# Nanobody variants against an Enterococcus DUF3324 domain-containing protein

Target sequence: MKAILIRNSEKESSPNLKLKKAYADQSDGRNVIKANLQNPNASYMFGLTTSVEIYKKETKEPYLSIKKEKIDVAPNTNFDLLVPLEGKKLAPGHYQAVVKGAWKEKRWNLHTDFEITDDASGPIE

Starting nanobody (VHH) sequence: QLQLVESGGGLVQAGGSMRLSCAASRNIELDEVGWHRQAPGKQRELVAKILFREPDYADSVKGRFTISRDNTKNTVYLQMNSLKVEDTAVYYCAAEVSRTGELYWGQGTQVTVSS

The predicted pose of the binder on its target:
């Protein structure tokens, strides 16, 4: 839960990542999964590497995965990571997105659940 | 299912060097993989870990140990230099389960540093 309270000025100025949501959407006319990430801090992050794995909630192996390198993240911003379906179907049901990030010695392993409905739109409200 | 097999341990004199290998049964490019060690009578402690191309080290080994990976061989290495008697331990390779953060462990390889 709480932010690590080591030294306020050092910790609060460091870049960070939060996984706000994941959902089905379209990009350039193709169905994709989007994982929305946020850097809520007033610090740049250059050269972030991330991976996104999409799991069907009831299975143990990832259904989809992607790695994205050399991401430059501005302060106080959010952005989407796009996971193409690569010909696979995205059936209605419960899913989990797992986003890992690495930047220098900083690590993130972020999880969010989402649901695909019959119209293949957005996460559960 | 992920299996990890450590190799490269043995007996070495203080001041010497040794390289440990951890071979994975599948592609581990997206996994965080690391080395932990357990000395007699002590709890298992993190030594080094790597995610993608970013290493992270315990303070006690910074500057002496180097973790690296070769994704074409599904292998992670620990190069240990300037070894000290207090580095004597069983070294375990571990990989993090993405969904839970739990670790899959190898069986361990003994490193013994003699004075």
């Amino acid at each position: 839960m709480k932010a690590i309270l080591i030294r306020n000025s050092e910790k609060e100025s460091s870049p960070n990542l939060k996984l706000k949501k994941a959902y089905a959407d379209q990009s350039d006319g193709r169905n994709v999964i989007k994982a929305n990430l946020q850097n809520p801090n007033a610090s740049y992050m250059f050269g972030l590497t991330t991976s996104v794995e999409i799991y069907k909630k009831e299975t143990k192996e990832p259904y989809l995965s992607i790695k994205k390198e050399k991401i430059d993240v501005a302060p106080n911003t959010n952005f989407d990571l796009l996971v193409p379906l690569e010909g696979k179907k995205l059936a209605p049901g419960h899913y989990q997105a797992v986003v890992k990030g690495a930047w220098k010695e900083k690590r993130w392993n972020l999880h969010t659940d989402f649901e695909i409905t019959d119209d293949a739109s957005g996460p559960i409200e | 299912q992920l299996q990890l097999v450590e190799s490269g341990g043995g007996l070495v004199q203080a001041g010497g060097s040794m390289r440990l290998s951890c071979a994975a049964s599948r592609n581990i490019e997206l996994d965080e993989v690391g080395w932990h060690r357990q000395a007699p009578g002590k709890q298992r402690e993190l030594v080094a870990k790597i995610l993608f191309r970013e290493p992270d080290y315990a303070d006690s080994v910074k500057g002496r140990f180097t973790i690296s990976r070769d994704n074409t061989k599904n292998t992670v290495y620990l190069q240990m230099n300037s070894l000290k008697v207090e580095d004597t331990a069983v070294y375990y390779c571990a990989a993090e389960v993405s969904r839970t953060g739990e670790l899959y462990w190898g069986q361990g390889t003994q490193v013994t540093v003699s004075s």

The site lies mainly on the target's β-strands, where small residues (T49, T50, S51, G101, A102) sit among the basic K67, K100 and R107. At the start, the binder's CDR1 meets K67 and R107, CDR2 covers the small residues, and CDR3 reaches target E53, Y55 and Q96.

Structures and binding outcomes alike are computed, and none has been tested experimentally. Numbering is sequential along each chain, without an antibody scheme. Each round mutates the best design so far, called the reference.

## Round 1: I50L and R99L

Against the starting reference, I50L with R99L likely loses heavily on binding. In CDR2, I50 only grazes target R107, whereas R99 in CDR3 lies against target Y55 and hydrogen-bonds to Q96 and the T59 backbone. Leucine cannot form those side-chain bonds, but the variant has no reliable modeled pose, and neither mutation can be blamed alone.

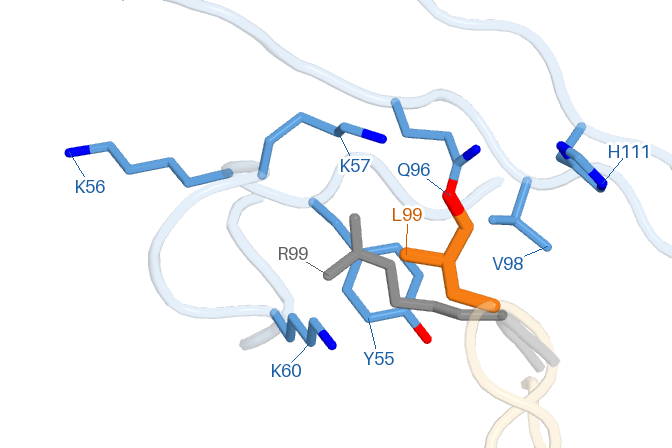
R99L near target Y55, K60 and Q96, with the old side chain in gray, the new one in orange and target residues in blue. Here and below, any dashes link polar atoms that lie close in one sampled model; the description keeps to bonds found in a majority of the models.

## Round 2: R53N

With R53N, the binder's predicted hold on the target is tighter. The CDR2 arginine forms a salt bridge with target E69, which asparagine hardly reaches. The contacts do not explain the gain, although they suggest that this bridge is dispensable. R53N is carried forward.

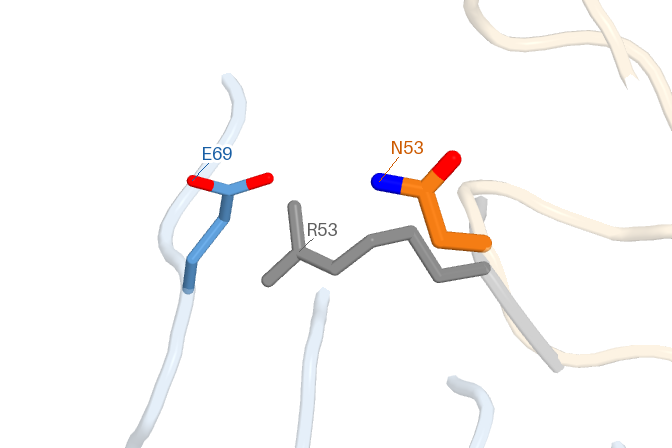
R53N beside target E69.

## Round 3: L51F

In modeled binding, the L51F variant is severely impaired. L51 in CDR2 rests on target K100, A102 and R107, and phenylalanine trades R107 for G101. Binder L30 also loses target S51 and K67, while binder F52 loses G101, suggesting that the larger ring displaces its neighbors.

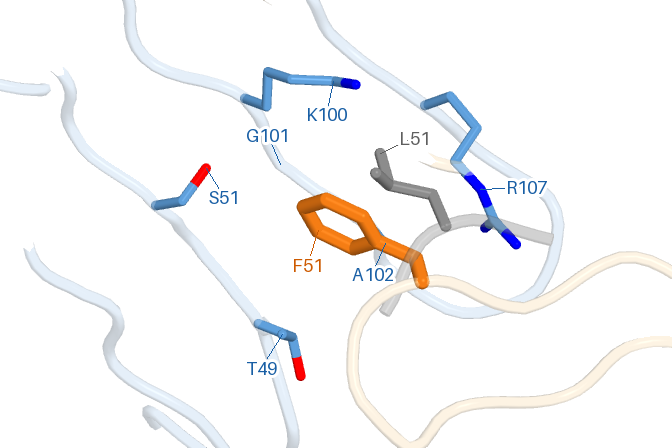
L51F among target K100, G101, A102 and R107.

## Round 4: L51D

The L51D mutation is expected to hurt binding greatly. No dependable complex emerges, despite the nearby positive charges of target K100 and R107. Leucine probably uses the hydrocarbon stems of those side chains, which a short carboxylate would cover poorly.

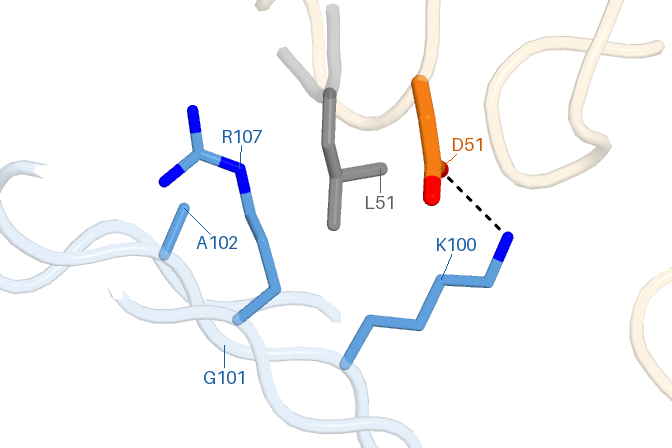
L51D with target K100, A102 and R107.

## Round 5: L51V

Compared with the reference, L51V is predicted to reduce affinity sharply. Valine stays hydrophobic but is shorter and β-branched, and the variant cannot be placed with confidence. Together, the substitutions suggest that spanning target K100, A102 and R107 depends on leucine's shape as well as its nonpolar character.

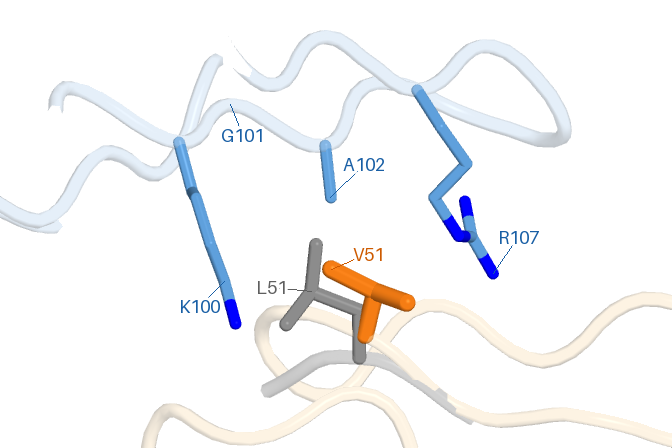
L51V overlaid on the reference pose, near target K100, A102 and R107.

## Round 6: F52Y

F52Y likely loses to the reference on binding by a wide margin. F52 in CDR2 covers target T49, T50, S51, G101 and A102, along with K67 and K100. The variant's pose is uncertain, but this patch may offer neither room nor a partner for the added hydroxyl.

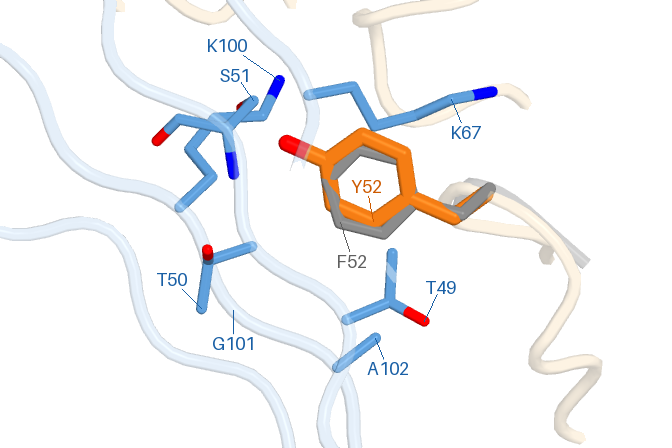
F52Y overlaid on the reference pose, with target T49, S51, K67 and A102.

## Round 7: S98F

S98F leaves the binder's computed hold much looser. S98 in CDR3 hydrogen-bonds to target E53 and K100, and through its backbone to N109 and H111. No trustworthy pose results, plausibly because a phenyl ring cannot fit where the loop runs so close to the strands.

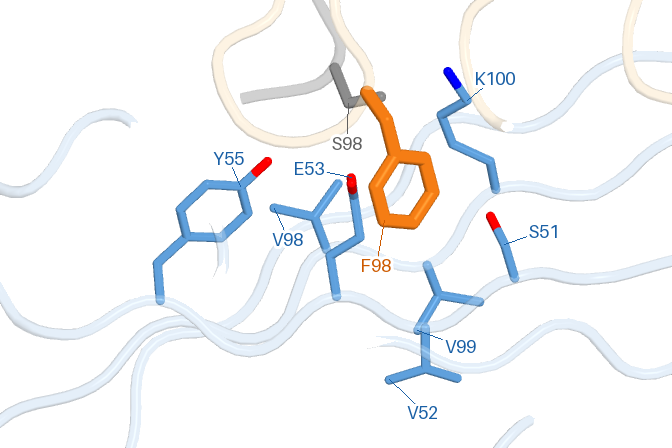
S98F superposed on the reference pose, near target E53, Y55, V98 and K100.

## Round 8: D56T and E96Y

Predicted binding of the D56T, E96Y variant is strongly impaired. D56 in CDR2 only brushes target E105 and R107, as E96 in CDR3 does K100 and N109, and the variant has no clear placement. Removing negative charge near a basic surface may contribute, but such light contacts do not explain the loss or single out either mutation.

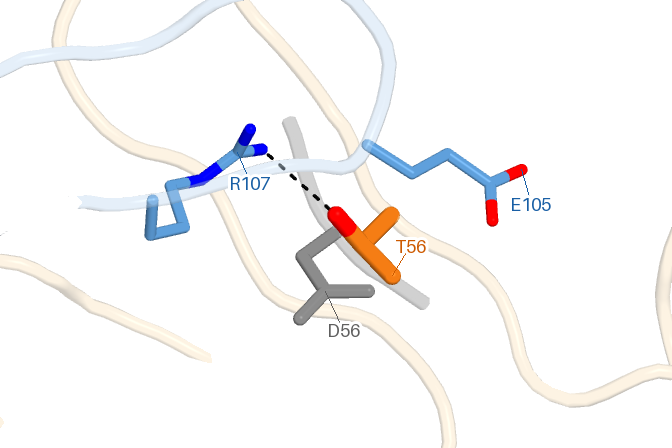
D56T beside target E105 and R107.

## Round 9: F52T and S98D

Together, F52T and S98D are expected to hurt binding severely. Threonine is too small to reproduce the ring's coverage of the patch around target G101, and aspartate would bring a negative charge near target E53. Either could be responsible, and no reliable pose distinguishes them.

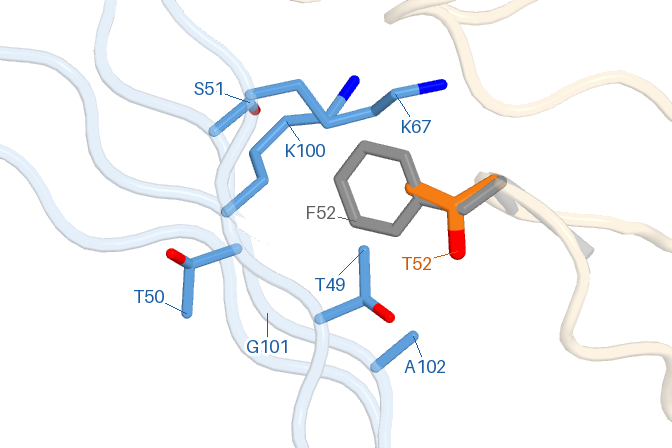
F52T superposed on the reference pose, among target T49, S51, G101 and A102.

## Round 10: L30R

Relative to the reference, L30R is predicted to reduce affinity greatly. L30 in CDR1 lies against target S51, E53 and K67, with a backbone hydrogen bond to K100. Arginine retains only E53, now with a salt bridge. Binder E29 loses its bridge to K67, and binder S98 its bond to K100. New hydrogen bonds from binder E96 to target N109, and from the R99 backbone to target H111, apparently cannot compensate.

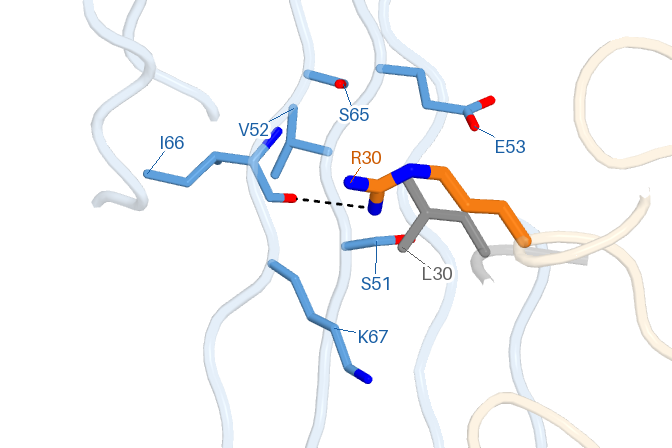
L30R with target S51, E53 and K67.

## Round 11: F52V and N53M

Against the reference, F52V with N53M likely loses badly on binding. The complex cannot be modeled with confidence. Binder N53 scarcely meets target E69, whereas F52 is extensively engaged, so loss of the ring is the more plausible cause, though it is not isolated here.

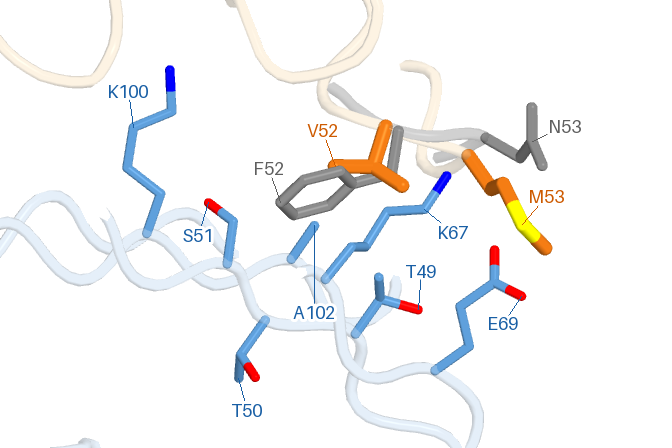
F52V and N53M overlaid on the reference pose, near target T49, K67, E69 and A102.

## Round 12: F52L

With F52L, the modeled hold on the target is far looser. Leucine keeps phenylalanine's partners except target T50, a modest difference for so large an effect. A flat ring may fit over these small residues more closely than a branched aliphatic group does.

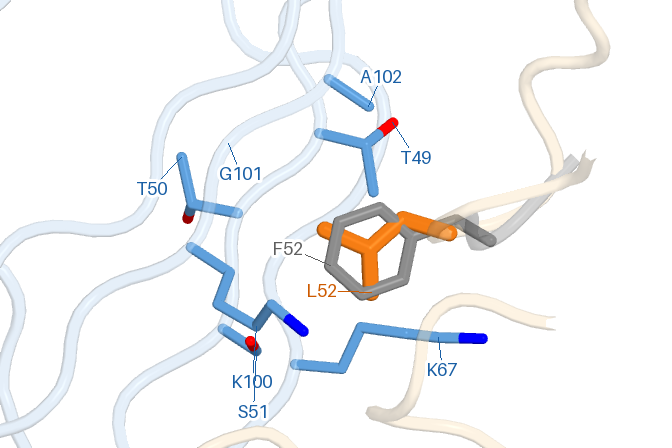
F52L among target T49, T50, S51, G101 and A102.

## Round 13: E96Q

In computed binding, the E96Q variant is impaired. Glutamate lightly touches target K100 and N109, while glutamine makes no persistent contact. Because size is nearly conserved, the loss may reflect weaker electrostatic attraction to K100, consistent with round 8.

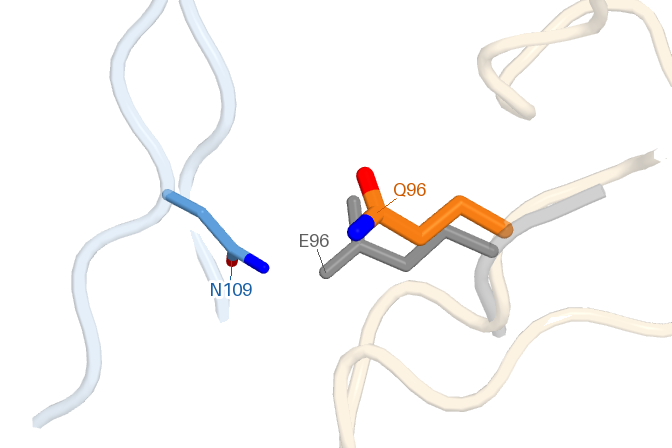
E96Q beside target N109.

## Round 14: S98L

The S98L mutation is predicted to hurt binding greatly. Leucine lacks the hydroxyl that bonds to target E53 and K100, and no credible pose emerges. Phenylalanine, aspartate and leucine are all larger than serine, so limited space is a possible common explanation.

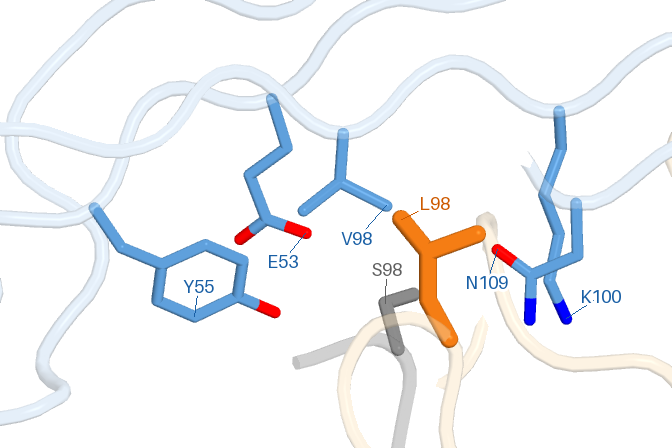
S98L with target E53, Y55, V98 and K100.

## Round 15: D31N and E54M

Compared with the reference, D31N with E54M is predicted to enhance affinity. Binder residue 31 in CDR1 still only grazes target K100, and residue 54 in CDR2 keeps its packing on A102 and backbone hydrogen bond to R107. Salt bridges form from binder R26 to target E61 and from binder D56 to R107, while binder E32 loses its R107 bridge and L51 its A102 contact.

Methionine may suit the nonpolar A102 better than glutamate does, but the mutations' contributions cannot be separated. Both are carried forward.

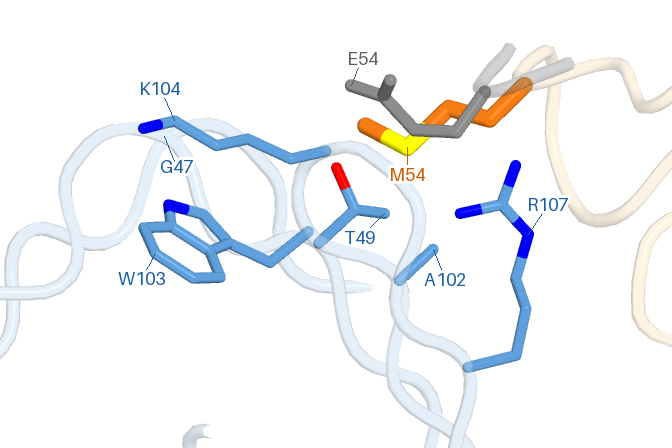
E54M near target A102, W103, K104 and R107.

## Round 16: R99P

Against the new reference, R99P likely wins on binding. Proline keeps the CDR3 contact with target Y55 and adds K60, giving up hydrogen bonds to T59, Q96 and H111. Binder S98 loses its bonds to target E53 and K100, and binder R26 its bridge to E61. Meanwhile, binder E32 regains its bridge to target R107, against which binder K49 now rests despite their like charges.

Proline may stiffen the loop in a shape that packs well enough to outweigh the lost bonds. R99P joins the reference.

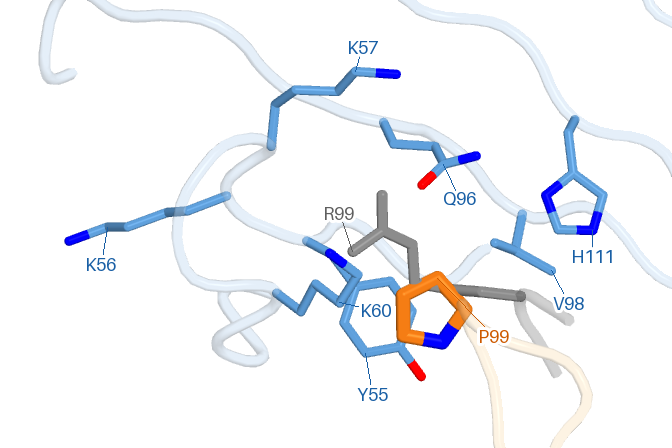
R99P with target Y55, K60, Q96 and H111.

## Round 17: K49Q

K49Q leaves the predicted hold neither appreciably tighter nor looser. Glutamine at this CDR2 position still touches target R107 and removes the like-charge pairing, but binder L51 loses contact with R107. These effects may cancel, and the reference keeps K49.

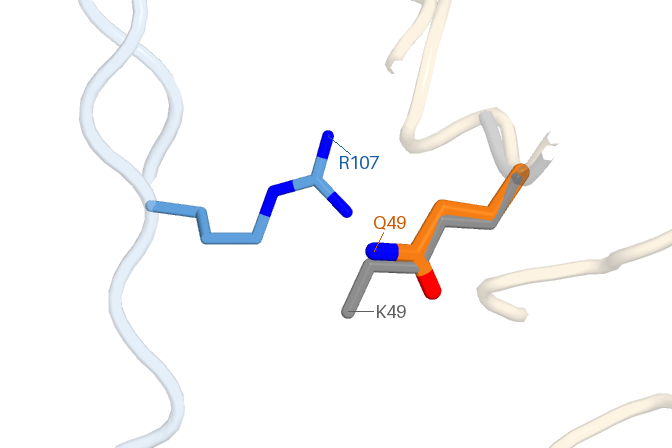
K49Q beside target R107.

## Round 18: L30Y

Modeled binding of the L30Y variant is impaired. Tyrosine retains target E53, K67 and the backbone bond to K100, but exchanges S51 for S65 and I66. Binder E29 no longer packs against K67, and binder E32 loses its R107 bridge, although K49's charge is no longer close to R107. As with arginine, the longer side chain seems to unsettle CDR1.

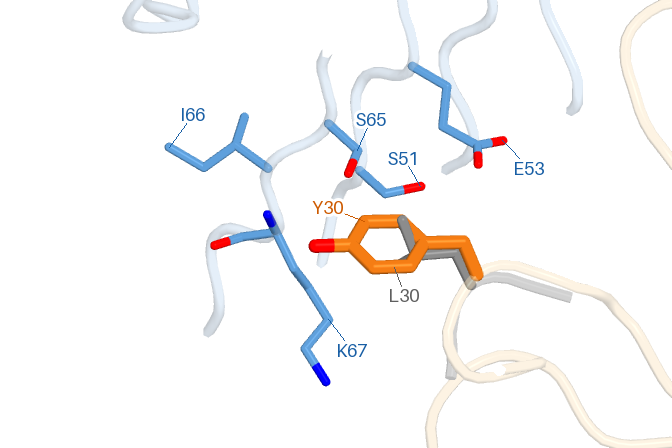
L30Y among target S51, E53, S65, I66 and K67.

## The resulting design and what the target favors

The best design is that of round 16. It carries D31N, R53N, E54M and R99P, has a confidently modeled interface, and is predicted to bind far better than the start.

Final sequence: QLQLVESGGGLVQAGGSMRLSCAASRNIELNEVGWHRQAPGKQRELVAKILFNMPDYADSVKGRFTISRDNTKNTVYLQMNSLKVEDTAVYYCAAEVSPTGELYWGQGTQVTVSS

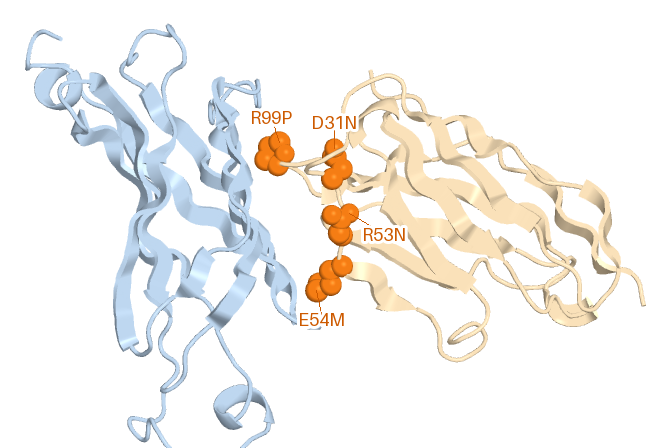
The final complex, with the target in pale blue, the binder in pale orange and side chains that differ from the start as orange spheres.

The predictions favor closely fitted hydrophobic side chains at the center of the binder's interface: F52 over the small residues around target G101, L51 against target R107, and L30 across target S51, E53 and K67. In CDR3, they favor a small serine at 98, packed against target Y55 and V98, followed by proline against Y55 and K60.

Around this core, the preferred binder keeps acidic E29, E32 and E96 facing target K67, R107 and N109, respectively. It has asparagine rather than arginine at 53, and M54 along target A102 and E105 to R107, a choice supported only together with N31. Binder position 49 accepts lysine or glutamine.

The predictions argue against enlarging binder residues 30 or 98, neutralizing E96, or making even conservative substitutions at L51 and F52. Overall, they favor preserving close packing over adding a salt bridge or hydrogen bond at its expense.